The target is methyltransferase type 11, possibly just one domain of it: MVEIFKTDISTEKEAKKVKRKLENLFPDYKINFDLEDCDNILRLENNYIDISLVISVLTEHKIEWLGD

The starting binder is a nanobody, numbered sequentially along its chain: DVQLVESGGGLVQPGGSLRLSCAASGRTSSILITGWFRQAPGKAREFVVAITDGGVILDAVSLEGRFTISRDNAKNTVYLQINSLRPEDTAVYYCASILRGGIMNPKDADTYHYWGQGTLVTVSS

Structure prediction before any mutation:
């Protein structure tokens, strides 16, 4: 499954920091930022995605979960 | 829409405990995050702690101290246990919710869609 978040993470430095945190918590997820998109897209891919735990990594940021 | 009603506030001596309740009604299945905020006299409203609909606690610093959040999905109720109360904990405590499909930041009061009326906690000196 794939989950998509719009974020306020607009720099490569912050995106790399957040990506590393997510990879440490979810070693099997495929995690990518698309900062060329104006919405600063975070994409997560795995058989199961724990949305509550993803949100817990992102509490310092404004996000919008698109995957209902 | 969602309605939130806080209860459990009151007058308590230092060192005491209270359990606050936040009962939700309406479109409760749309709630993603429930948070607790407090506002002391003359101060800005501040974030205390939040919990997701899946039970994940947001900002564990509050839970390592004197404040413990929990939820009962069958009752659509979120609880805030406040232990070892001090005079500086005197405030109006508010619960609030963020619904699915919106912009969220659990620590930012401006992203919360619905608010309760507040319950007053007074810790006597």
């Amino acid at each position: 499954m794939v989950e998509i978040f719009k974020t306020d993470i607009s720099t490569e430095k912050e995106a790399k920091k957040v990506k590393r945190k997510l990879e440490n918590l979810f070693p099997d997820y495929k995690i990518n930022f698309d900062l060329e998109d104006c919405d600063n897209i975070l994409r997560l891919e795995n058989n199961y995605i724990d949305i509550s735990l993803v949100i817990s990594v992102l509490t310092e940021h404004k996000i919008e979960w698109l995957g209902d | 829409d969602v309605q939130l009603v806080e209860s459990g506030g009151g007058l308590v001596q230092p060192g005491g405990s209270l359990r606050l309740s936040c009962a939700a009604s309406g479109r409760t299945s749309s709630i993603l995050i429930t948070g607790w905020f407090r506002q002391a006299p003359g101060k800005a409203r501040e974030f205390v702690v939040a919990i997701t609909d899946g039970g994940v606690i947001l900002d564990a610093v509050s839970l390592e101290g004197r404040f413990t959040i929990s939820r009962d999905n069958a009752k659509n109720t979120v609880y805030l246990q406040i232990n070892s109360l001090r005079p500086e904990d005197t405030a109006v405590y508010y619960c609030a919710s963020i619904l699915r499909g919106g912009i969220m930041n659990p620590k930012d009061a401006d992203t919360y869609h619905y608010w309760g009326q507040g319950t007053l906690v007074t810790v006597s000196s």

All structures here are computed, and every gain or loss in binding is a prediction that no measurement has confirmed.

## Mutant 1: M104I

The predicted consequence of M104I is stronger binding, and this mutant becomes the baseline. In CDR3, the isoleucine does what the methionine did: it rests against target I55 and I63 and forms a backbone-to-backbone hydrogen bond with I63. Nearby, binder I103 loses target E64, and binder N105 loses its hydrogen bond and packing with target H61. The contacts therefore do not explain the gain, but a less flexible, β-branched side chain may suit a backbone that pairs with a target strand.

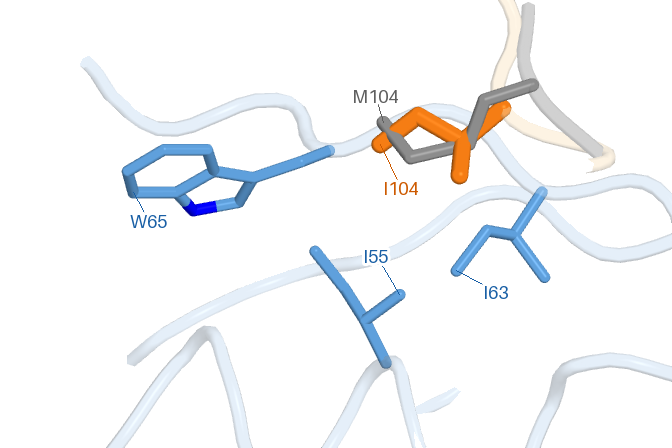
M104I beside target I55, I63 and W65, with the old side chain in gray, the new one in orange and target residues in blue. Here and below, any dashes link polar atoms that lie close in one sampled model; the text counts only contacts that most of the models share.

## Mutant 2: K107W

Computed against the baseline, K107W is strongly negative for binding. The CDR3 lysine forms a salt bridge with E60 in a target loop, whereas the tryptophan mutant cannot be placed reliably on the target. Lost charge and added bulk are both plausible causes. K107 stays.

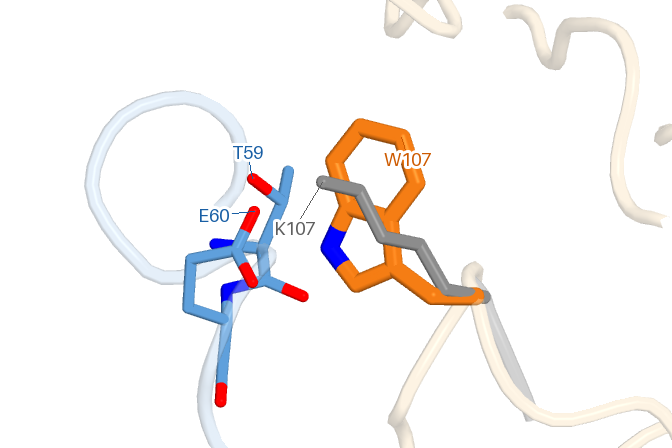
K107W laid onto the baseline pose, with target T59 and E60.

## Mutant 3: G102L

In terms of predicted binding, G102L is a step backward, and we drop it. Glycine and leucine alike only graze target I63 and E64, so the extra carbon buys no real packing. The cost may lie within CDR3, since glycine allows backbone angles that other residues disfavor.

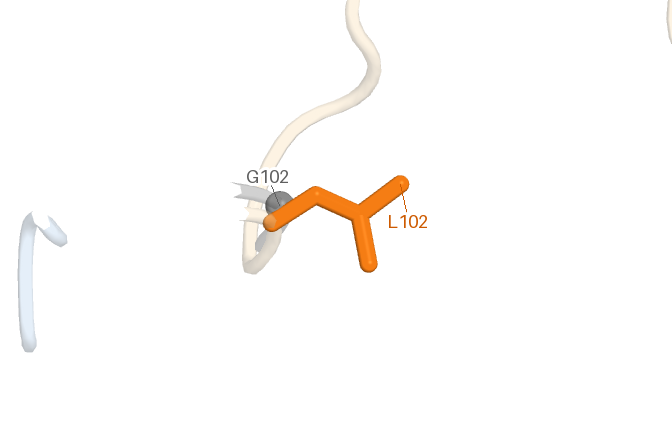
G102L, with no target residue near enough to draw.

## Mutant 4: S30R+T111V

S30R+T111V is modelled as stronger than the baseline, and both edits are carried forward. Neither position 30 in CDR1 nor position 111 in CDR3 keeps a consistent contact with the target, before or after. The contacts offer no explanation, and because the edits arrive together we cannot credit either one.

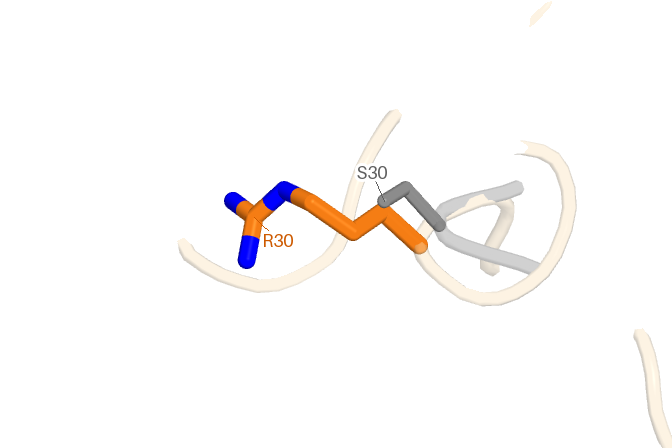
S30R, with no target residue within drawing range.

## Mutant 5: G102A

The binder with G102A is predicted to be a weaker hit than the baseline. Alanine, like glycine, merely brushes target I63 and E64. If a methyl group is unwelcome as well as a leucine, size alone is an unlikely explanation, and the loop probably needs glycine's backbone freedom. We keep G102.

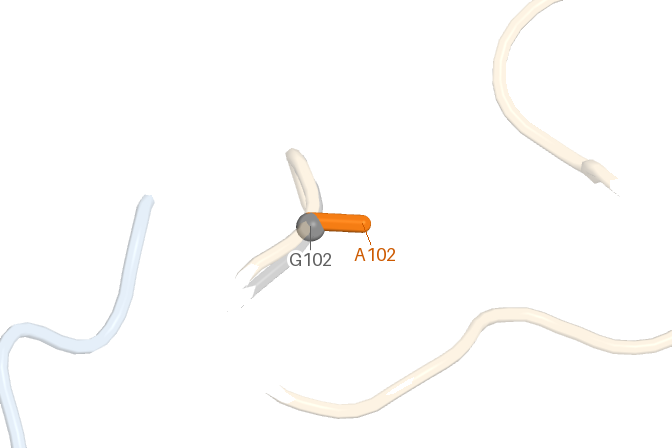
G102A, with no target residue close enough to appear.

## Mutant 6: T52E

The expected consequence of T52E is much weaker binding. In CDR2, the glutamate retains the threonine's hydrogen bond and packing with target S52, and the backbone of binder G101 even gains a hydrogen bond to target D68. Those contacts do not account for the loss. Perhaps a long, charged side chain pays too much to shed its water against this helix, where a small neutral one sits easily. T52 remains.

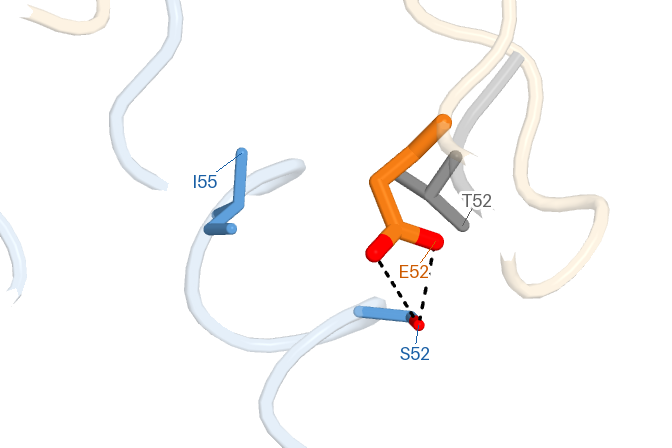
T52E next to target S52 and I55.

## Mutant 7: I104L

Computed against the baseline, I104L comes out heavily negative for binding and is discarded. Leucine still meets target I55 and I63 and keeps the backbone hydrogen bond to I63, so the contacts give no warning. The two side chains are isomers, which points to shape: moving the branch one carbon outward may spoil the fit or the local strand geometry.

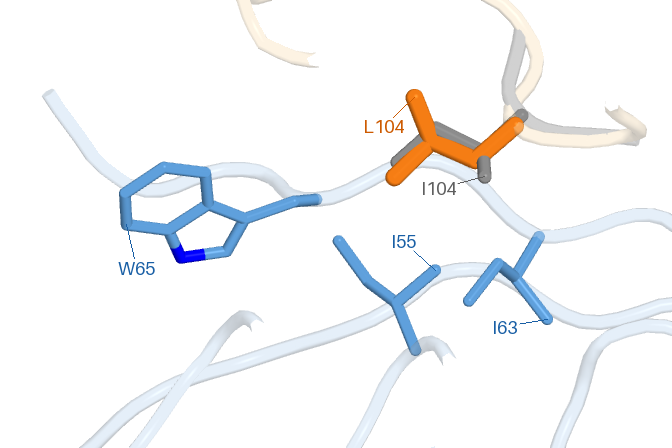
I104L with target I55, I63 and W65.

## Mutant 8: L58T+K107D

For predicted binding, L58T+K107D is a long step backward, and neither edit is kept. In the baseline, L58 of CDR2 lies across target I55, S56 and T59, while binder K107 pairs with target E60. The mutant has no trustworthy docked position. Threonine would offer less hydrophobic surface, and aspartate would face a like charge, but we cannot divide the loss between them.

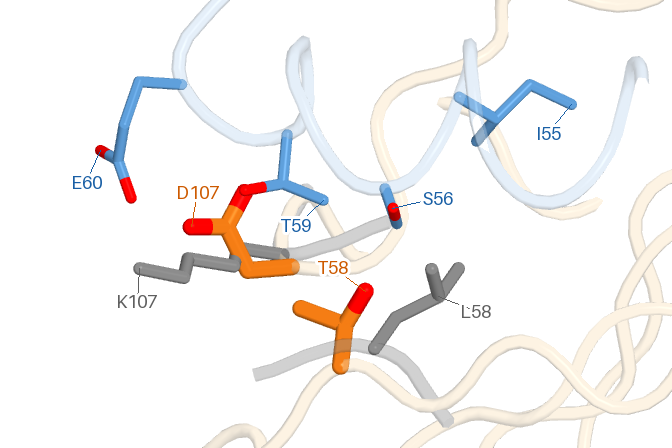
L58T+K107D superimposed on the baseline pose, with target I55, S56, T59 and E60.

## Mutant 9: I104F

I104F is predicted to be far weaker than the baseline, so isoleucine stays. In place of its packing against target I55 and I63 and the backbone pairing with I63, we get a complex too uncertain to interpret. Taken with leucine, this suggests that being hydrophobic is not enough at this position.

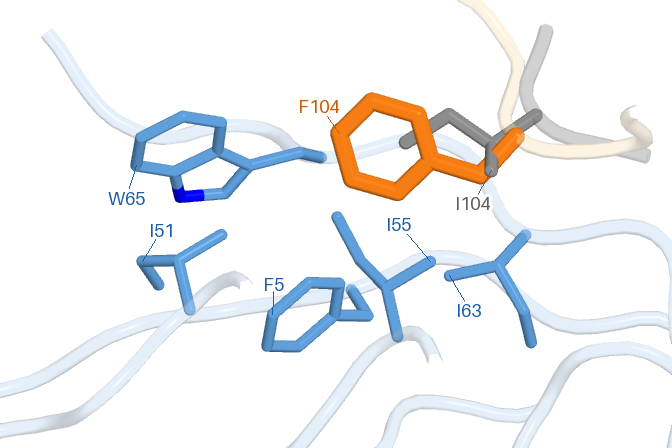
I104F among target F5, I51, I55, I63 and W65.

## Mutant 10: I104Y

The binder with I104Y is a much weaker predicted hit, and the baseline stands. Tyrosine preserves the contacts with target I55 and I63, including the backbone hydrogen bond, and also reaches target W65. Touching more of the target evidently need not mean fitting it better. The ring may crowd the site, and its hydroxyl may be poorly accommodated.

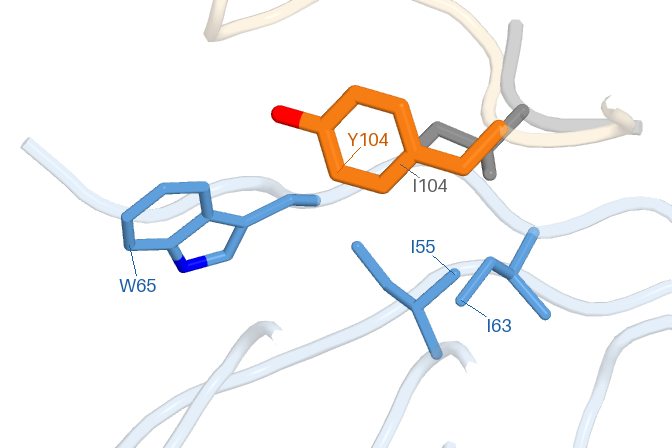
I104Y alongside target I55, I63 and W65.

## Mutant 11: D59S

The modelled consequence of D59S is roughly preserved binding, and the edit is not adopted. The CDR2 aspartate sits near the like charge of target E60. Serine removes that pairing but makes no lasting contact of its own, and binder P106 comes away from target T59. Either the repulsion is mild or its relief is offset by the lost packing.

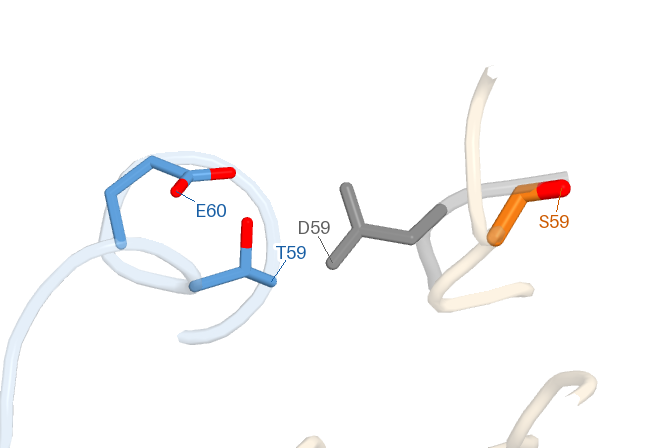
D59S near target T59 and E60.

## Mutant 12: L58V

Computed against the baseline, L58V is negative for binding. Leucine spans target I55, S56 and T59, but the shorter valine holds only T59. Other contacts appear: the backbone of binder G54 hydrogen-bonds to target S52, binder I103 meets target E64, and binder D108 forms a salt bridge with target K62. These apparently cannot replace leucine's reach along the helix, and we retain L58.

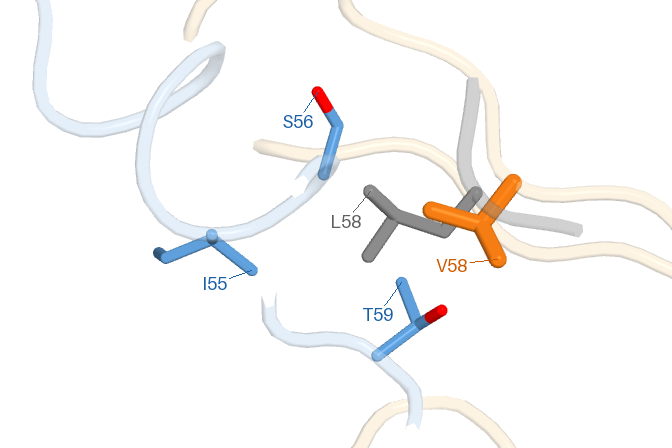
L58V facing target I55, S56 and T59.

## Mutant 13: I103Y

As far as predicted binding goes, I103Y loses ground and is set aside. The CDR3 isoleucine leans on target K62, and tyrosine keeps that contact while adding target E64. The loss is not evident from the contacts. As at position 104, β-branching may help hold this stretch of backbone in shape for pairing with the target strand.

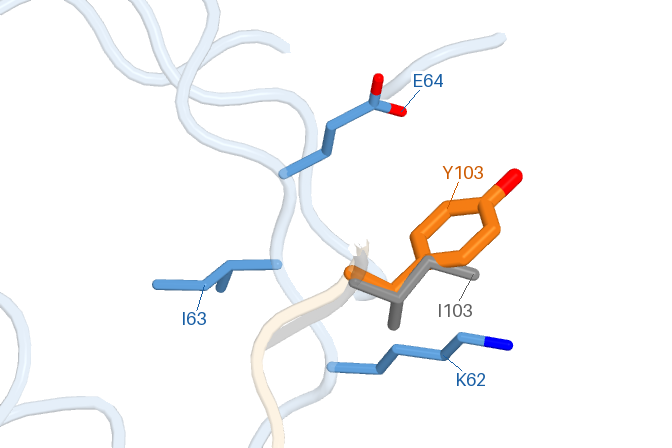
I103Y with target K62, I63 and E64.

## Mutant 14: N105Y

N105Y is computed to be stronger than the baseline and replaces it. By this stage, the CDR3 asparagine only skims target T59, H61 and K62. Tyrosine settles against all of them and target E60 as well, although binder P106 loses target T59. A flat ring probably suits this loop because it can cover the nonpolar portions of these side chains while leaving their polar tips in water.

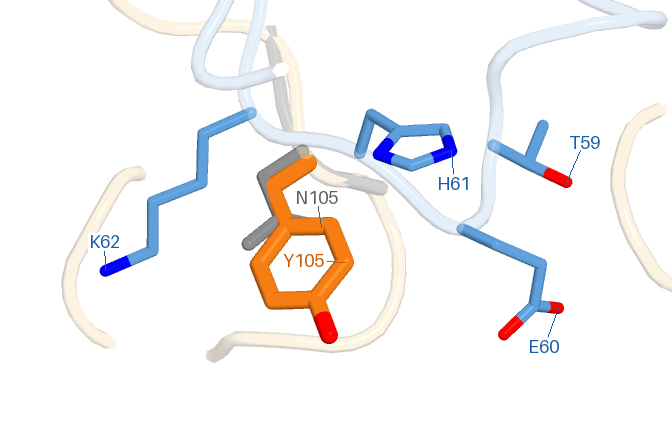
N105Y against target T59, E60, H61 and K62.

## Mutant 15: L32M

The binder with L32M is predicted to be a comparable hit to the baseline, and we stay with leucine. In CDR1, L32 nestles against target I55 and W65, whereas methionine makes only glancing contact with them. The position seems to tolerate looser packing, at least from a hydrophobic residue of similar size.

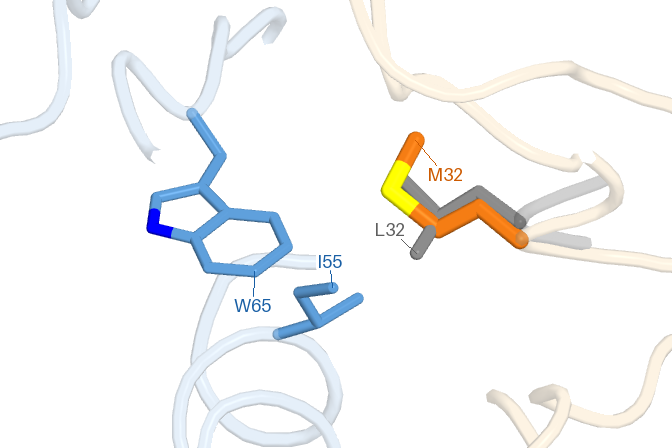
L32M beside target I55 and W65.

## Mutant 16: D59H+I104W

The predicted consequence of D59H+I104W is greatly weakened binding, and both edits are dropped. In the current baseline, binder D59 touches and hydrogen-bonds to target T59 while remaining near target E60. Histidine holds no consistent contact. Tryptophan keeps the isoleucine's contacts and extends to target F5, I51 and W65.

CDR2 also changes its grip: binder D53 and the backbone of G54 gain hydrogen bonds to target S52, while binder L58 loses target I55. A poorly fitting ring would agree with the other aromatics at 104, but the histidine may contribute too.

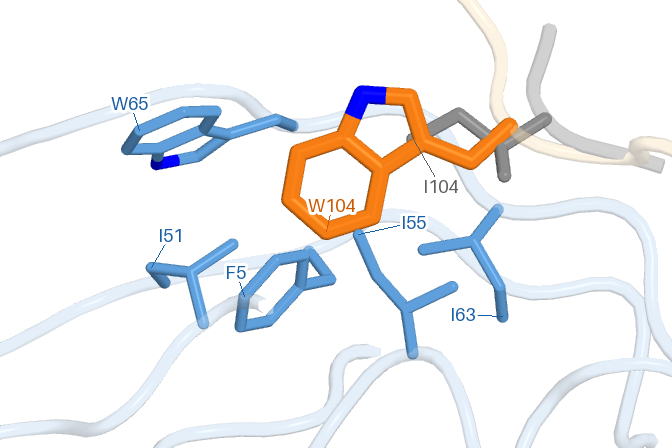
I104W surrounded by target F5, I51, I55, I63 and W65.

## Mutant 17: V56G

Computed against the baseline, V56G is unfavorable for binding, so valine stays. This CDR2 side chain covers S52 and L53 on the target helix, while glycine scarcely reaches S52. The backbone of binder G54 gains a hydrogen bond to target S52, and binder R100 loses its packing against target W65. The simplest reading is that a useful hydrophobic contact has gone, perhaps with some loosening of the loop.

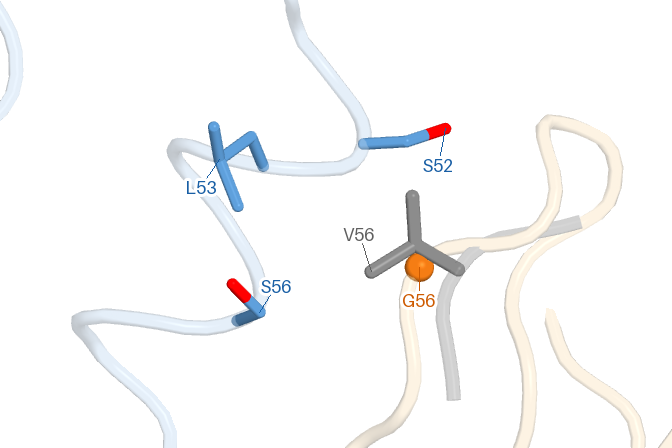
V56G opposite target S52, L53 and S56.

## Mutant 18: K107R

In terms of predicted binding, K107R is neither a gain nor a loss, and lysine is retained. The salt bridge to target E60 gives way to faint contact with target T59 and E60, while binder D59 is no longer close to E60. That relief may offset the lost bridge. Alternatively, a positive charge in the vicinity may be enough, which would fit the poor showing of the tryptophan and aspartate mutants.

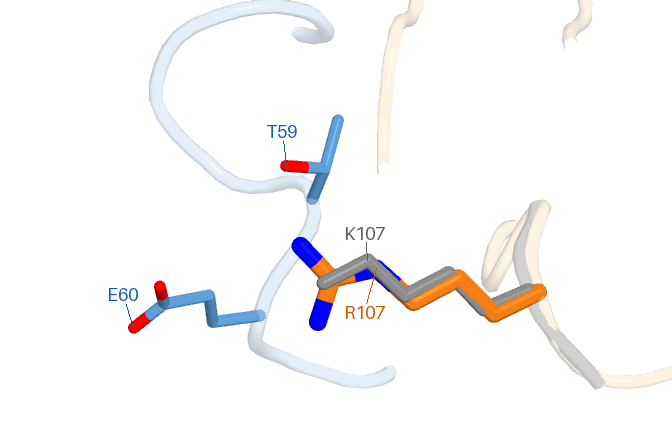
K107R near target T59 and E60.

## Mutant 19: D53K+Y105W

D53K+Y105W is modelled as far weaker than the baseline, and neither edit is kept. In CDR2, D53 only just touches target S52, and lysine finds no regular partner. Tryptophan covers the same target stretch as tyrosine, T59 through K62, but binder L58 loses target T59. The larger ring may disturb that packing, or the charge reversal may unsettle CDR2. This mutant cannot distinguish the two.

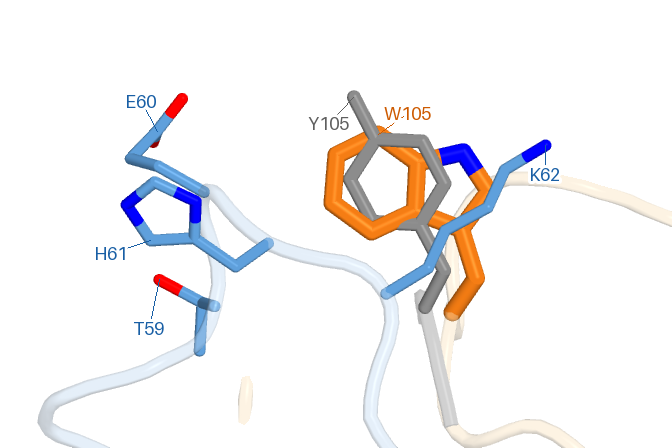
Y105W with target T59, E60, H61 and K62.

## The final design and what the target favors

The best design overall is mutant 14, carrying S30R+M104I+N105Y+T111V. It is predicted to bind far better than the starting nanobody, with a confidently modelled interface.

Its sequence is: DVQLVESGGGLVQPGGSLRLSCAASGRTSRILITGWFRQAPGKAREFVVAITDGGVILDAVSLEGRFTISRDNAKNTVYLQINSLRPEDTAVYYCASILRGGIIYPKDADVYHYWGQGTLVTVSS

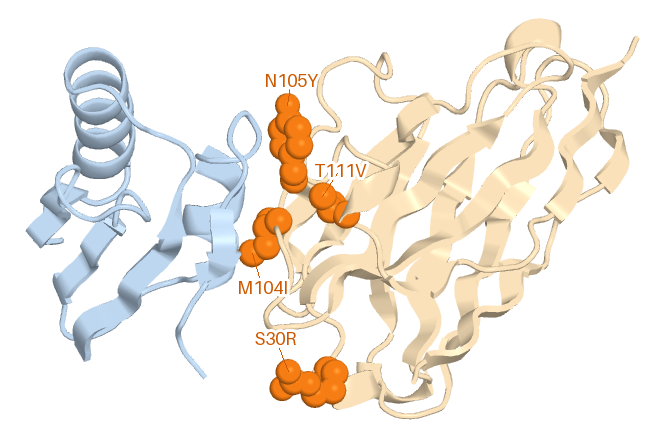
The whole final complex, with the target in pale blue, the binder in pale orange and side chains that differ from the start as orange spheres.

The predictions favor a binder that covers the target helix around I55 and pairs its backbone with the strand at target I63. Binder position 104 does both and prefers isoleucine. Methionine is next best, while leucine and every mutant with an aromatic there fare much worse. Leading into it, G102 and I103 are best left alone, the latter resting on target K62.

Along the helix, CDR2 does best with a small, neutral T52 hydrogen-bonded to target S52, a hydrophobic V56 over target S52 and L53, and L58 long enough to span target I55, S56 and T59. Binder L32 and R100 border target W65, and methionine is tolerated at 32.

The target loop from T59 to K62 favors tyrosine at binder position 105 and a positive residue, lysine or arginine, at 107 near target E60. Removing the acid at binder position 59 brings no predicted benefit by itself. R30 and V111 are favored as a pair, for reasons the interface does not reveal.

The changes to avoid are glutamate at binder position 52, shorter side chains at 56 or 58, a side chain at 102, rings at 103 or 104, and probably loss of the positive charge at 107. Across these predictions, extra contact alone is a poor guide, and the shape of the side chain appears to matter more.